The target is a ubiquinol-cytochrome c chaperone domain-containing protein from an Alphaproteobacteria bacterium: MVGSIIEFLKSPKTGPYPLFEAAVAASRNPIFYRDFEVPDTFDGRFDALLLHLWPIFRAIEKEEKLGQGLYDLTFKRMELALRETGVGDLAVGKQVRAMMQAFYGRLSTYTVCTNESQWREALRRNLYGTIKREDFSVPDGVVRYAIRLSQINMPLDDIKAGKFTYPAP

The starting design is a 70-residue minibinder: MNAAFFIKLRRRIASFAARYLSRRAARRIRKNNSDDDDARRKAERRARKNLRKFISALVQSLDRYDARTE

Modelled complex:
Amino acid sequence: MVGSIIEFLKSPKTGPYPLFEAAVAASRNPIFYRDFEVPDTFDGRFDALLLHLWPIFRAIEKEEKLGQGLYDLTFKRMELALRETGVGDLAVGKQVRAMMQAFYGRLSTYTVCTNESQWREALRRNLYGTIKREDFSVPDGVVRYAIRLSQINMPLDDIKAGKFTYPAP
Amino acid sequence: MNAAFFIKLRRRIASFAARYLSRRAARRIRKNNSDDDDARRKAERRARKNLRKFISALVQSLDRYDARTE
Repeated sequence: MVGSIIEFLKSPKTGPYPLFEAAVAASRNPIFYRDFEVPDTFDGRFDALLLHLWPIFRAIEKEEKLGQGLYDLTFKRMELALRETGVGDLAVGKQVRAMMQAFYGRLSTYTVCTNESQWREALRRNLYGTIKREDFSVPDGVVRYAIRLSQINMPLDDIKAGKFTYPAP
Repeated sequence: MNAAFFIKLRRRIASFAARYLSRRAARRIRKNNSDDDDARRKAERRARKNLRKFISALVQSLDRYDARTE
């Protein structure tokens, strides 16, 4: 597919790249780590990213090439991020495999949530799973936000053009 | 109603895993390109075992979530 010269001189404007970057940008909002108490660790940042990728994957379910491309891009970027933290070549493969399994489990769980109680339990396990305190309570704000994510309904043609907009957290 | 989503997610994971793990194994085998055929065969067996373990774990996870929604 031939793009314009401007497209080659800037970040890709179509395909999975702008969708992935939208999810990354949304997941980096400080509110998740400061106010919503998501652990500001590699694991917490990964889990926040998966929460934001979920509505995109749901929206492009029938787009075979775009969906595979977004998955591939996500995990190529996760490998890069692991190597930047100093994880060696021997260990990085094992960790990427574990993250692929976590990806399925987390997105599958979000897909079947239909009420606040189910969302609260899903978020406790999938976003706050590294918090060991049994008395930790998932902040109400993040539960309401996840429900807003579940209600996103954007035109598919806009998404295929690289546009995905998140509600305020 | 979610069966198509889970099937497609599974396919995306399996497709990436097959390509990614195979490429990494091949690169590692080439990097360790001694004349030792036994070492090369061990590396190939390990790569196949790791892929089988991943697929088995994936199937097990899917059994927990979705045989009922086909």

The site is mostly helical. On the target, F57, Y71, F75, M100, F103 and Y104 offer a nonpolar surface, bordered by charged residues such as E61, D72, E79, D89 and R97. The binder lays its first helix along this surface, while its second helix meets the stretch from target R97 to G105.

All structures here are computed, and each effect comes from scoring a predicted interface, with nothing measured.

## Round 1: positions 5 and 24

The F5Y, R24Y variant shows much poorer predicted binding than the start. Binder F5 lies against target F57, R58, E61 and T111, while binder R24 forms salt bridges with target E79 and D89. A hydroxyl may be unwelcome at the first spot, or the lost charge may matter at the second. The variant has no reliable placement to tell us which.

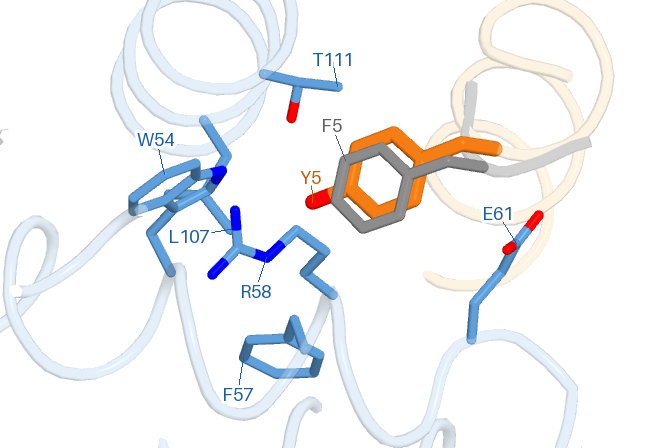
F5Y beside target F57, R58, E61 and T111, with the old side chain in gray, the new one in orange and the target's residues in blue. The close-ups each come from a single predicted structure, whose polar contacts are dashed; the text counts only contacts that most of the models share.

## Round 2: positions 9 and 19

If we introduce L9G and R19S, the model predicts far looser binding and cannot dock the binder with confidence. Binder L9 rests on target F103 and Y104, and binder R19 pairs with target D72. Glycine removes the nonpolar side chain and tends to weaken helices, while serine cannot form a salt bridge. Either could be responsible.

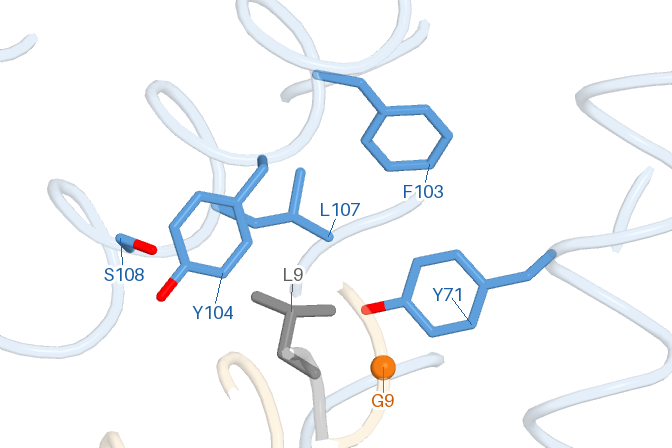
L9G near target F103, Y104 and L107.

## Round 3: positions 2, 12 and 13

Predicted binding improves after N2P, R12L and I13M. Binder L12 gives up arginine's hydrogen bond to the target E61 backbone, but keeps G67, Q68 and Y71 and adds F57. Binder M13 reaches target M100 as well as Y71 and Y104, while P2 only grazes the target. Fuller nonpolar contact is a plausible explanation, though the credit is shared. All three mutations carry forward.

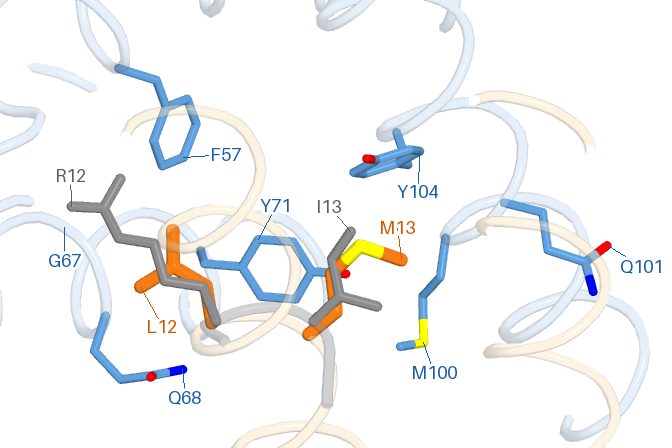
R12L and I13M among target F57, Y71, M100 and Y104.

## Round 4: positions 10, 20 and 65

The R10K, Y20F, Y65T variant shows essentially unchanged predicted binding against the best design so far. Binder F20 loses tyrosine's hydrogen bond to target E79 but picks up G93. Binder K10 and T65 both stay on target Y104, though T65 loses G105. These trades may be minor or may cancel, and none is kept.

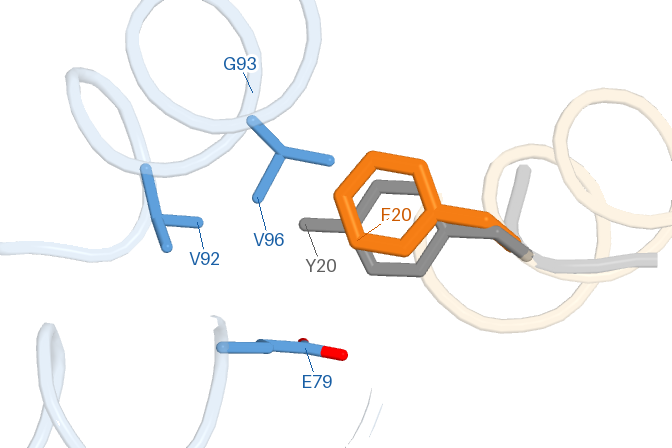
Y20F near target E79, G93 and V96.

## Round 5: positions 20, 57, 58 and 62

With Y20H, A57P, L58Y and L62F, we can expect much looser binding. The binder adopts a different pose: its H20 moves to target K76, and its positions 58 and 62 leave target M100 and Y104 for other surfaces. A proline within the second helix and bulkier rings on its contact face could each disrupt the fit.

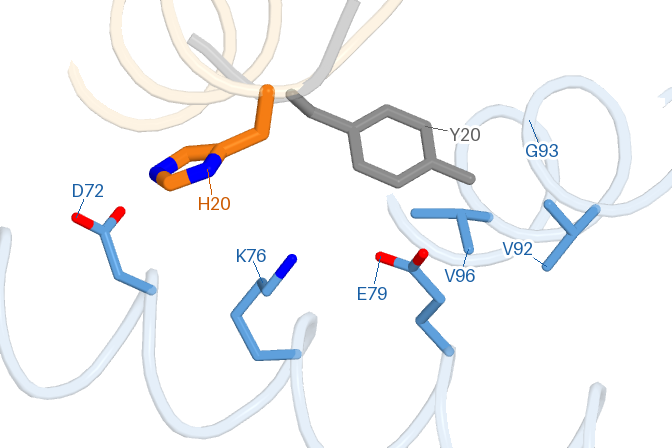
Y20H with target K76, E79 and V96.

## Round 6: positions 24 and 62

Modelled binding remains comparable after R24L and L62A. Binder L24 loses the salt bridge to target D89, but also ends the close approach to positively charged R83. Binder A62 still touches target Y104. Neither original side chain appears essential, which shifts suspicion for round 1 toward F5Y. The pair is not kept.

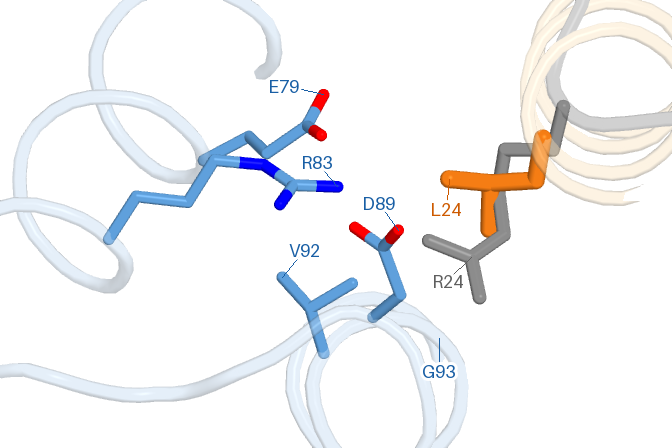
R24L near target R83, D89 and G93.

## Round 7: positions 15 and 19

The S15Q, R19H variant shows far poorer predicted binding, with no dependable pose. Binder S15 only brushes target Q68, whereas R19 makes the salt bridge to D72. Histidine is shorter and mostly uncharged, so losing that bridge is the likelier cause, as may also be true in round 2. A clash from glutamine remains possible.

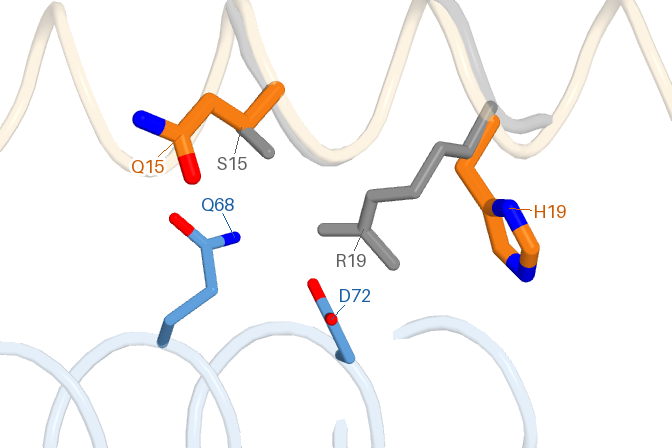
R19H and S15Q beside target D72 and Q68.

## Round 8: positions 20 and 69

If we introduce Y20F and T69L, the prediction is tighter binding. Binder F20 repeats its round 4 contacts with target E79, G93 and V96. Binder T69 has no lasting contact, but leucine reaches target S108 and V112. Since Y20F was part of a neutral variant, this added nonpolar contact is the likelier source of the gain. Both mutations stay.

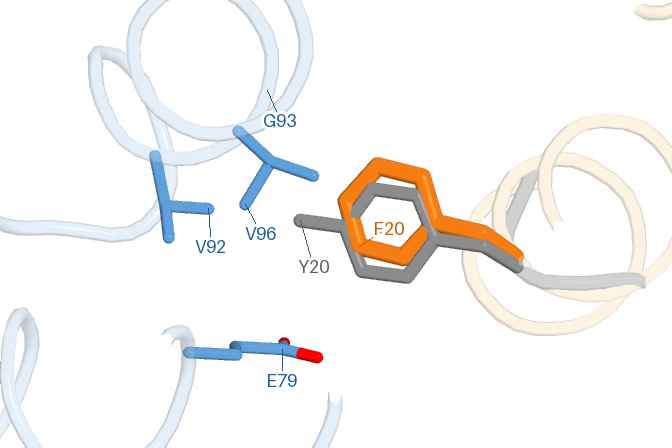
Y20F alongside target E79, G93 and V96.

## Round 9: positions 5, 11, 12 and 62

Predicted binding deteriorates sharply after F5M, R11M, L12M and L62H. Binder F5 and L12 both lean on target F57, and flexible methionines may fill those spaces less well. The variant also removes a charge near target Q68 and puts a polar ring by target Y104. Without a trustworthy pose, these effects cannot be separated.

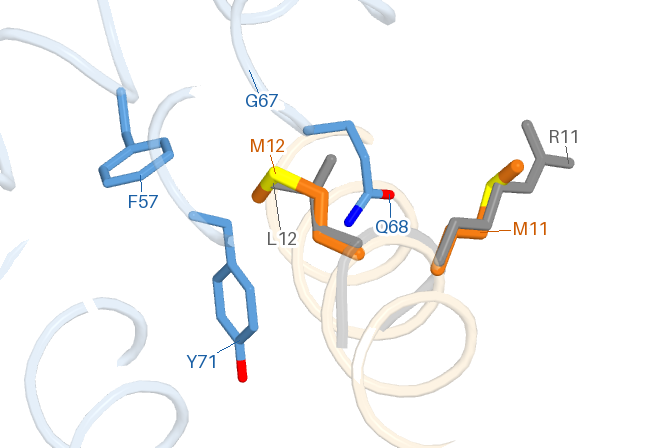
L12M and R11M near target F57, Q68 and Y71.

## Round 10: positions 8 and 62

The K8F, L62A variant shows better predicted binding. Binder K8 touches only target E61, while phenylalanine spreads across F57, I60, E61 and G67. Binder A62 holds on to target Y104, and nearby contacts shift, with binder L9 trading target F103 for L107. L62A was part of a neutral pair in round 6, so the new ring probably does most of the work. Both are kept.

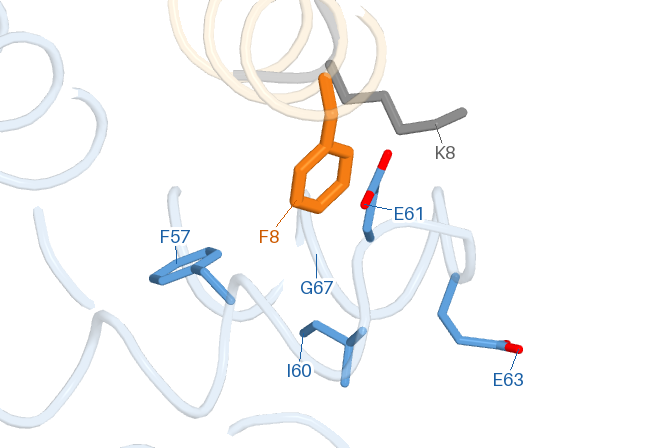
K8F against target F57, I60, E61 and G67.

## Round 11: positions 5, 12, 54 and 58

Introduce F5Y, L12I, F54L and L58Y, and the model gives much looser binding and an uncertain placement. The first two mutations alter the binder's cluster around target F57, and the others reshape its contact with target R97 and M100. F5Y and L58Y have each appeared in a large drop before, so both are suspects.

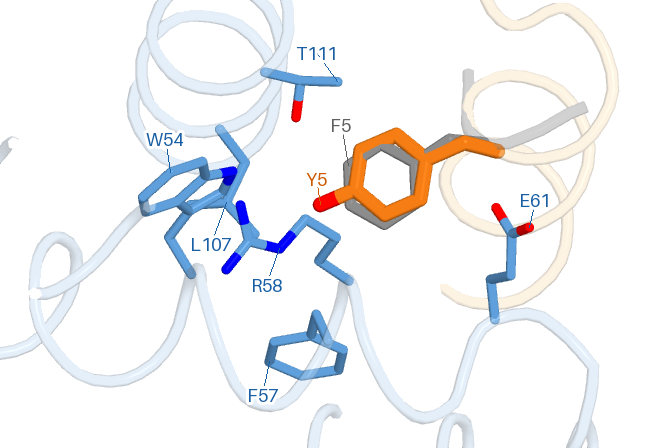
F5Y among target W54, F57, R58 and T111.

## Round 12: positions 5, 8, 12 and 69

Computed binding deteriorates greatly after F5Q, F8L, L12N and L69Y, and the pose is unreliable. Around target F57, the binder loses its aromatic rings and gains polar amides, which probably suit that surface poorly. Tyrosine also replaces the leucine that meets target S108, T109 and V112.

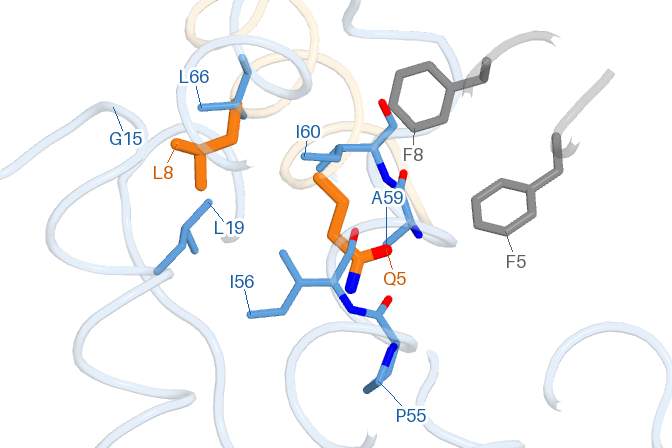
F5Q and F8L, with the variant laid onto the earlier design's pose, near target L19, P55, I56 and I60.

## Round 13: positions 12, 16 and 19

The L12N, F16T, R19N variant shows much poorer predicted binding and no convincing docking. Binder F16 spans target Y71, D72, F75 and M100, an area threonine is too small to cover. With L12 turned polar and the bridge to target D72 removed, the middle of the first helix likely has little left to grip with.

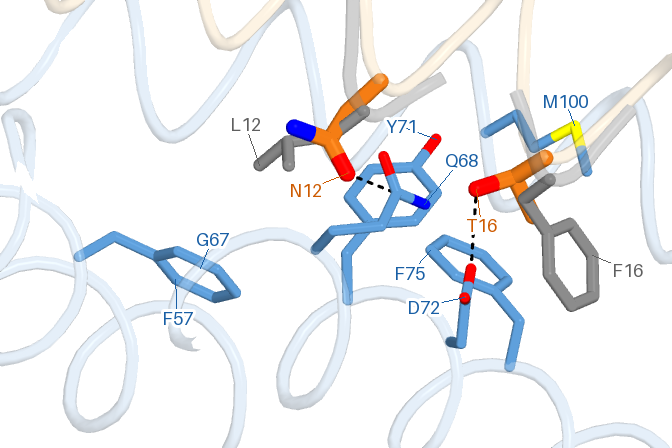
F16T and L12N near target F57, Y71, F75 and M100.

## Round 14: positions 7, 57, 65 and 67

If we introduce I7A, A57E, Y65T and A67R, we see tighter predicted binding. Binder A57 only skims target R97, but glutamate forms a salt bridge with it. Binder T65 preserves contact with target Y104 and G105, and binder R68 now reaches target R125. Positions 7 and 67 make no lasting contact before or after. The new charge pair is an appealing explanation, though it is not tested alone. All four carry forward.

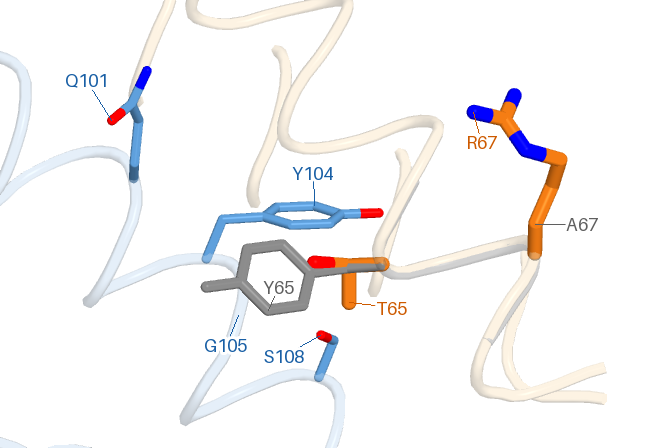
Y65T and A67R near target Y104, G105 and S108.

## Round 15: positions 1 and 54

Predicted binding remains comparable after M1S and F54Q. Binder S1 just grazes target E61, and binder Q54 keeps target R97 while losing M100. A ring at position 54 seems dispensable, perhaps because binder L58 also covers target M100. Neither mutation is adopted.

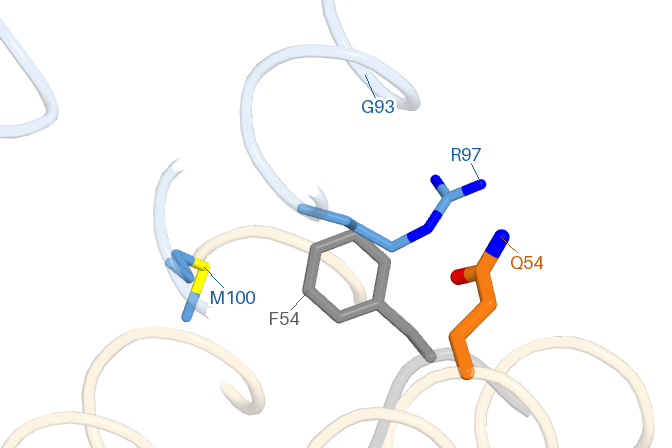
F54Q beside target R97 and M100.

## Round 16: positions 4 and 31

The A4E, K31R variant shows about the same predicted binding. Binder E4 gains a salt bridge to target K62 but sits near the like-charged E61, and binder R28 loses its bridge to target D89. Position 31 stays off the interface. The gains and losses may balance, and the best design so far stands.

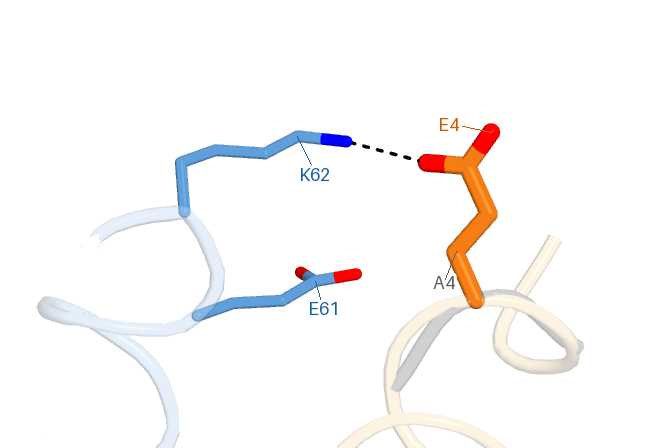
A4E near target E61 and K62.

## Round 17: positions 5, 6 and 54

With F5N, F6Y and F54Q, the model predicts far looser binding. Binder N5 retains only target T111, losing F57, R58 and E61, including the backbone hydrogen bond. Binder Y6 stays on target S108, and Q54 hydrogen bonds to target R97. As F54Q was tolerated in round 15, losing the F5 ring is the likeliest cause, though F6Y may contribute.

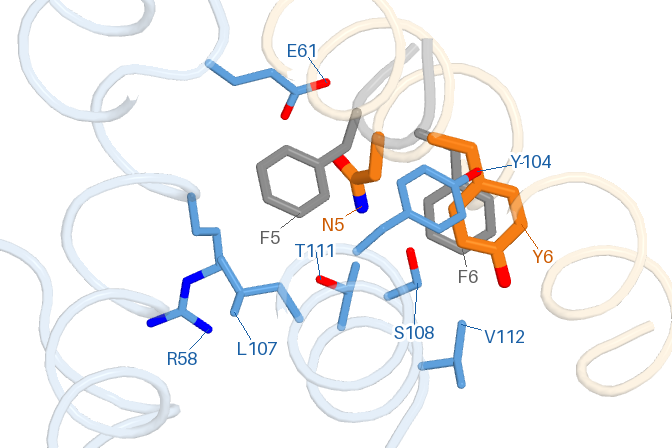
F5N and F6Y with target R58, E61, S108 and T111.

## The final design

The best design overall comes from round 14 and combines the mutations of rounds 3, 8, 10 and 14. It has a confidently modelled interface and is predicted to bind far better than the start.

Its sequence is: MPAAFFAFLRRLMASFAARFLSRRAARRIRKNNSDDDDARRKAERRARKNLRKFISELVQSADRTDRRLE

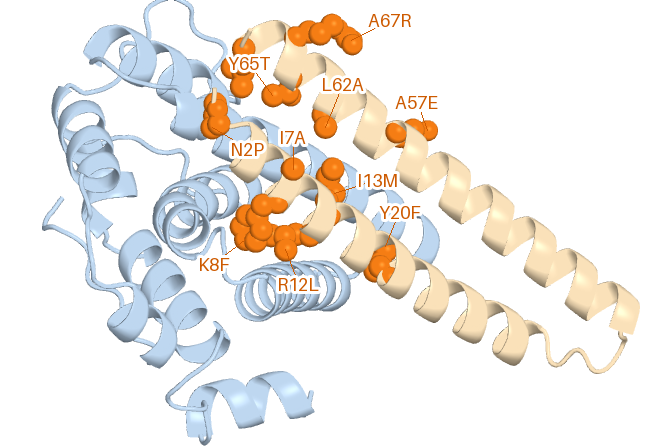
The final complex, with the target in pale blue, the binder in pale orange and side chains that differ from the start as orange spheres.

## What this target wants

The predictions favor a nonpolar face on the binder's first helix: F5, F8 and L12 around target F57, L9 against target F103 and Y104, and F16 over target Y71, F75 and M100. Binder R19 supplies a positive partner for target D72. Every variant that replaces F5 or R19 is predicted to bind much worse, although other mutations always come along.

On the second helix, they favor leucine at 58 by target M100, leucine at 69 by target V112, and glutamate at 57 opposite target R97. Small side chains suffice at binder positions 62 and 65, and positions 24 and 54 allow some variety.

The predictions argue against small or polar replacements on the nonpolar face, even tyrosine at position 5, and against removing the charge at 19. Proline within the second helix and a bulky ring at 58 also look risky.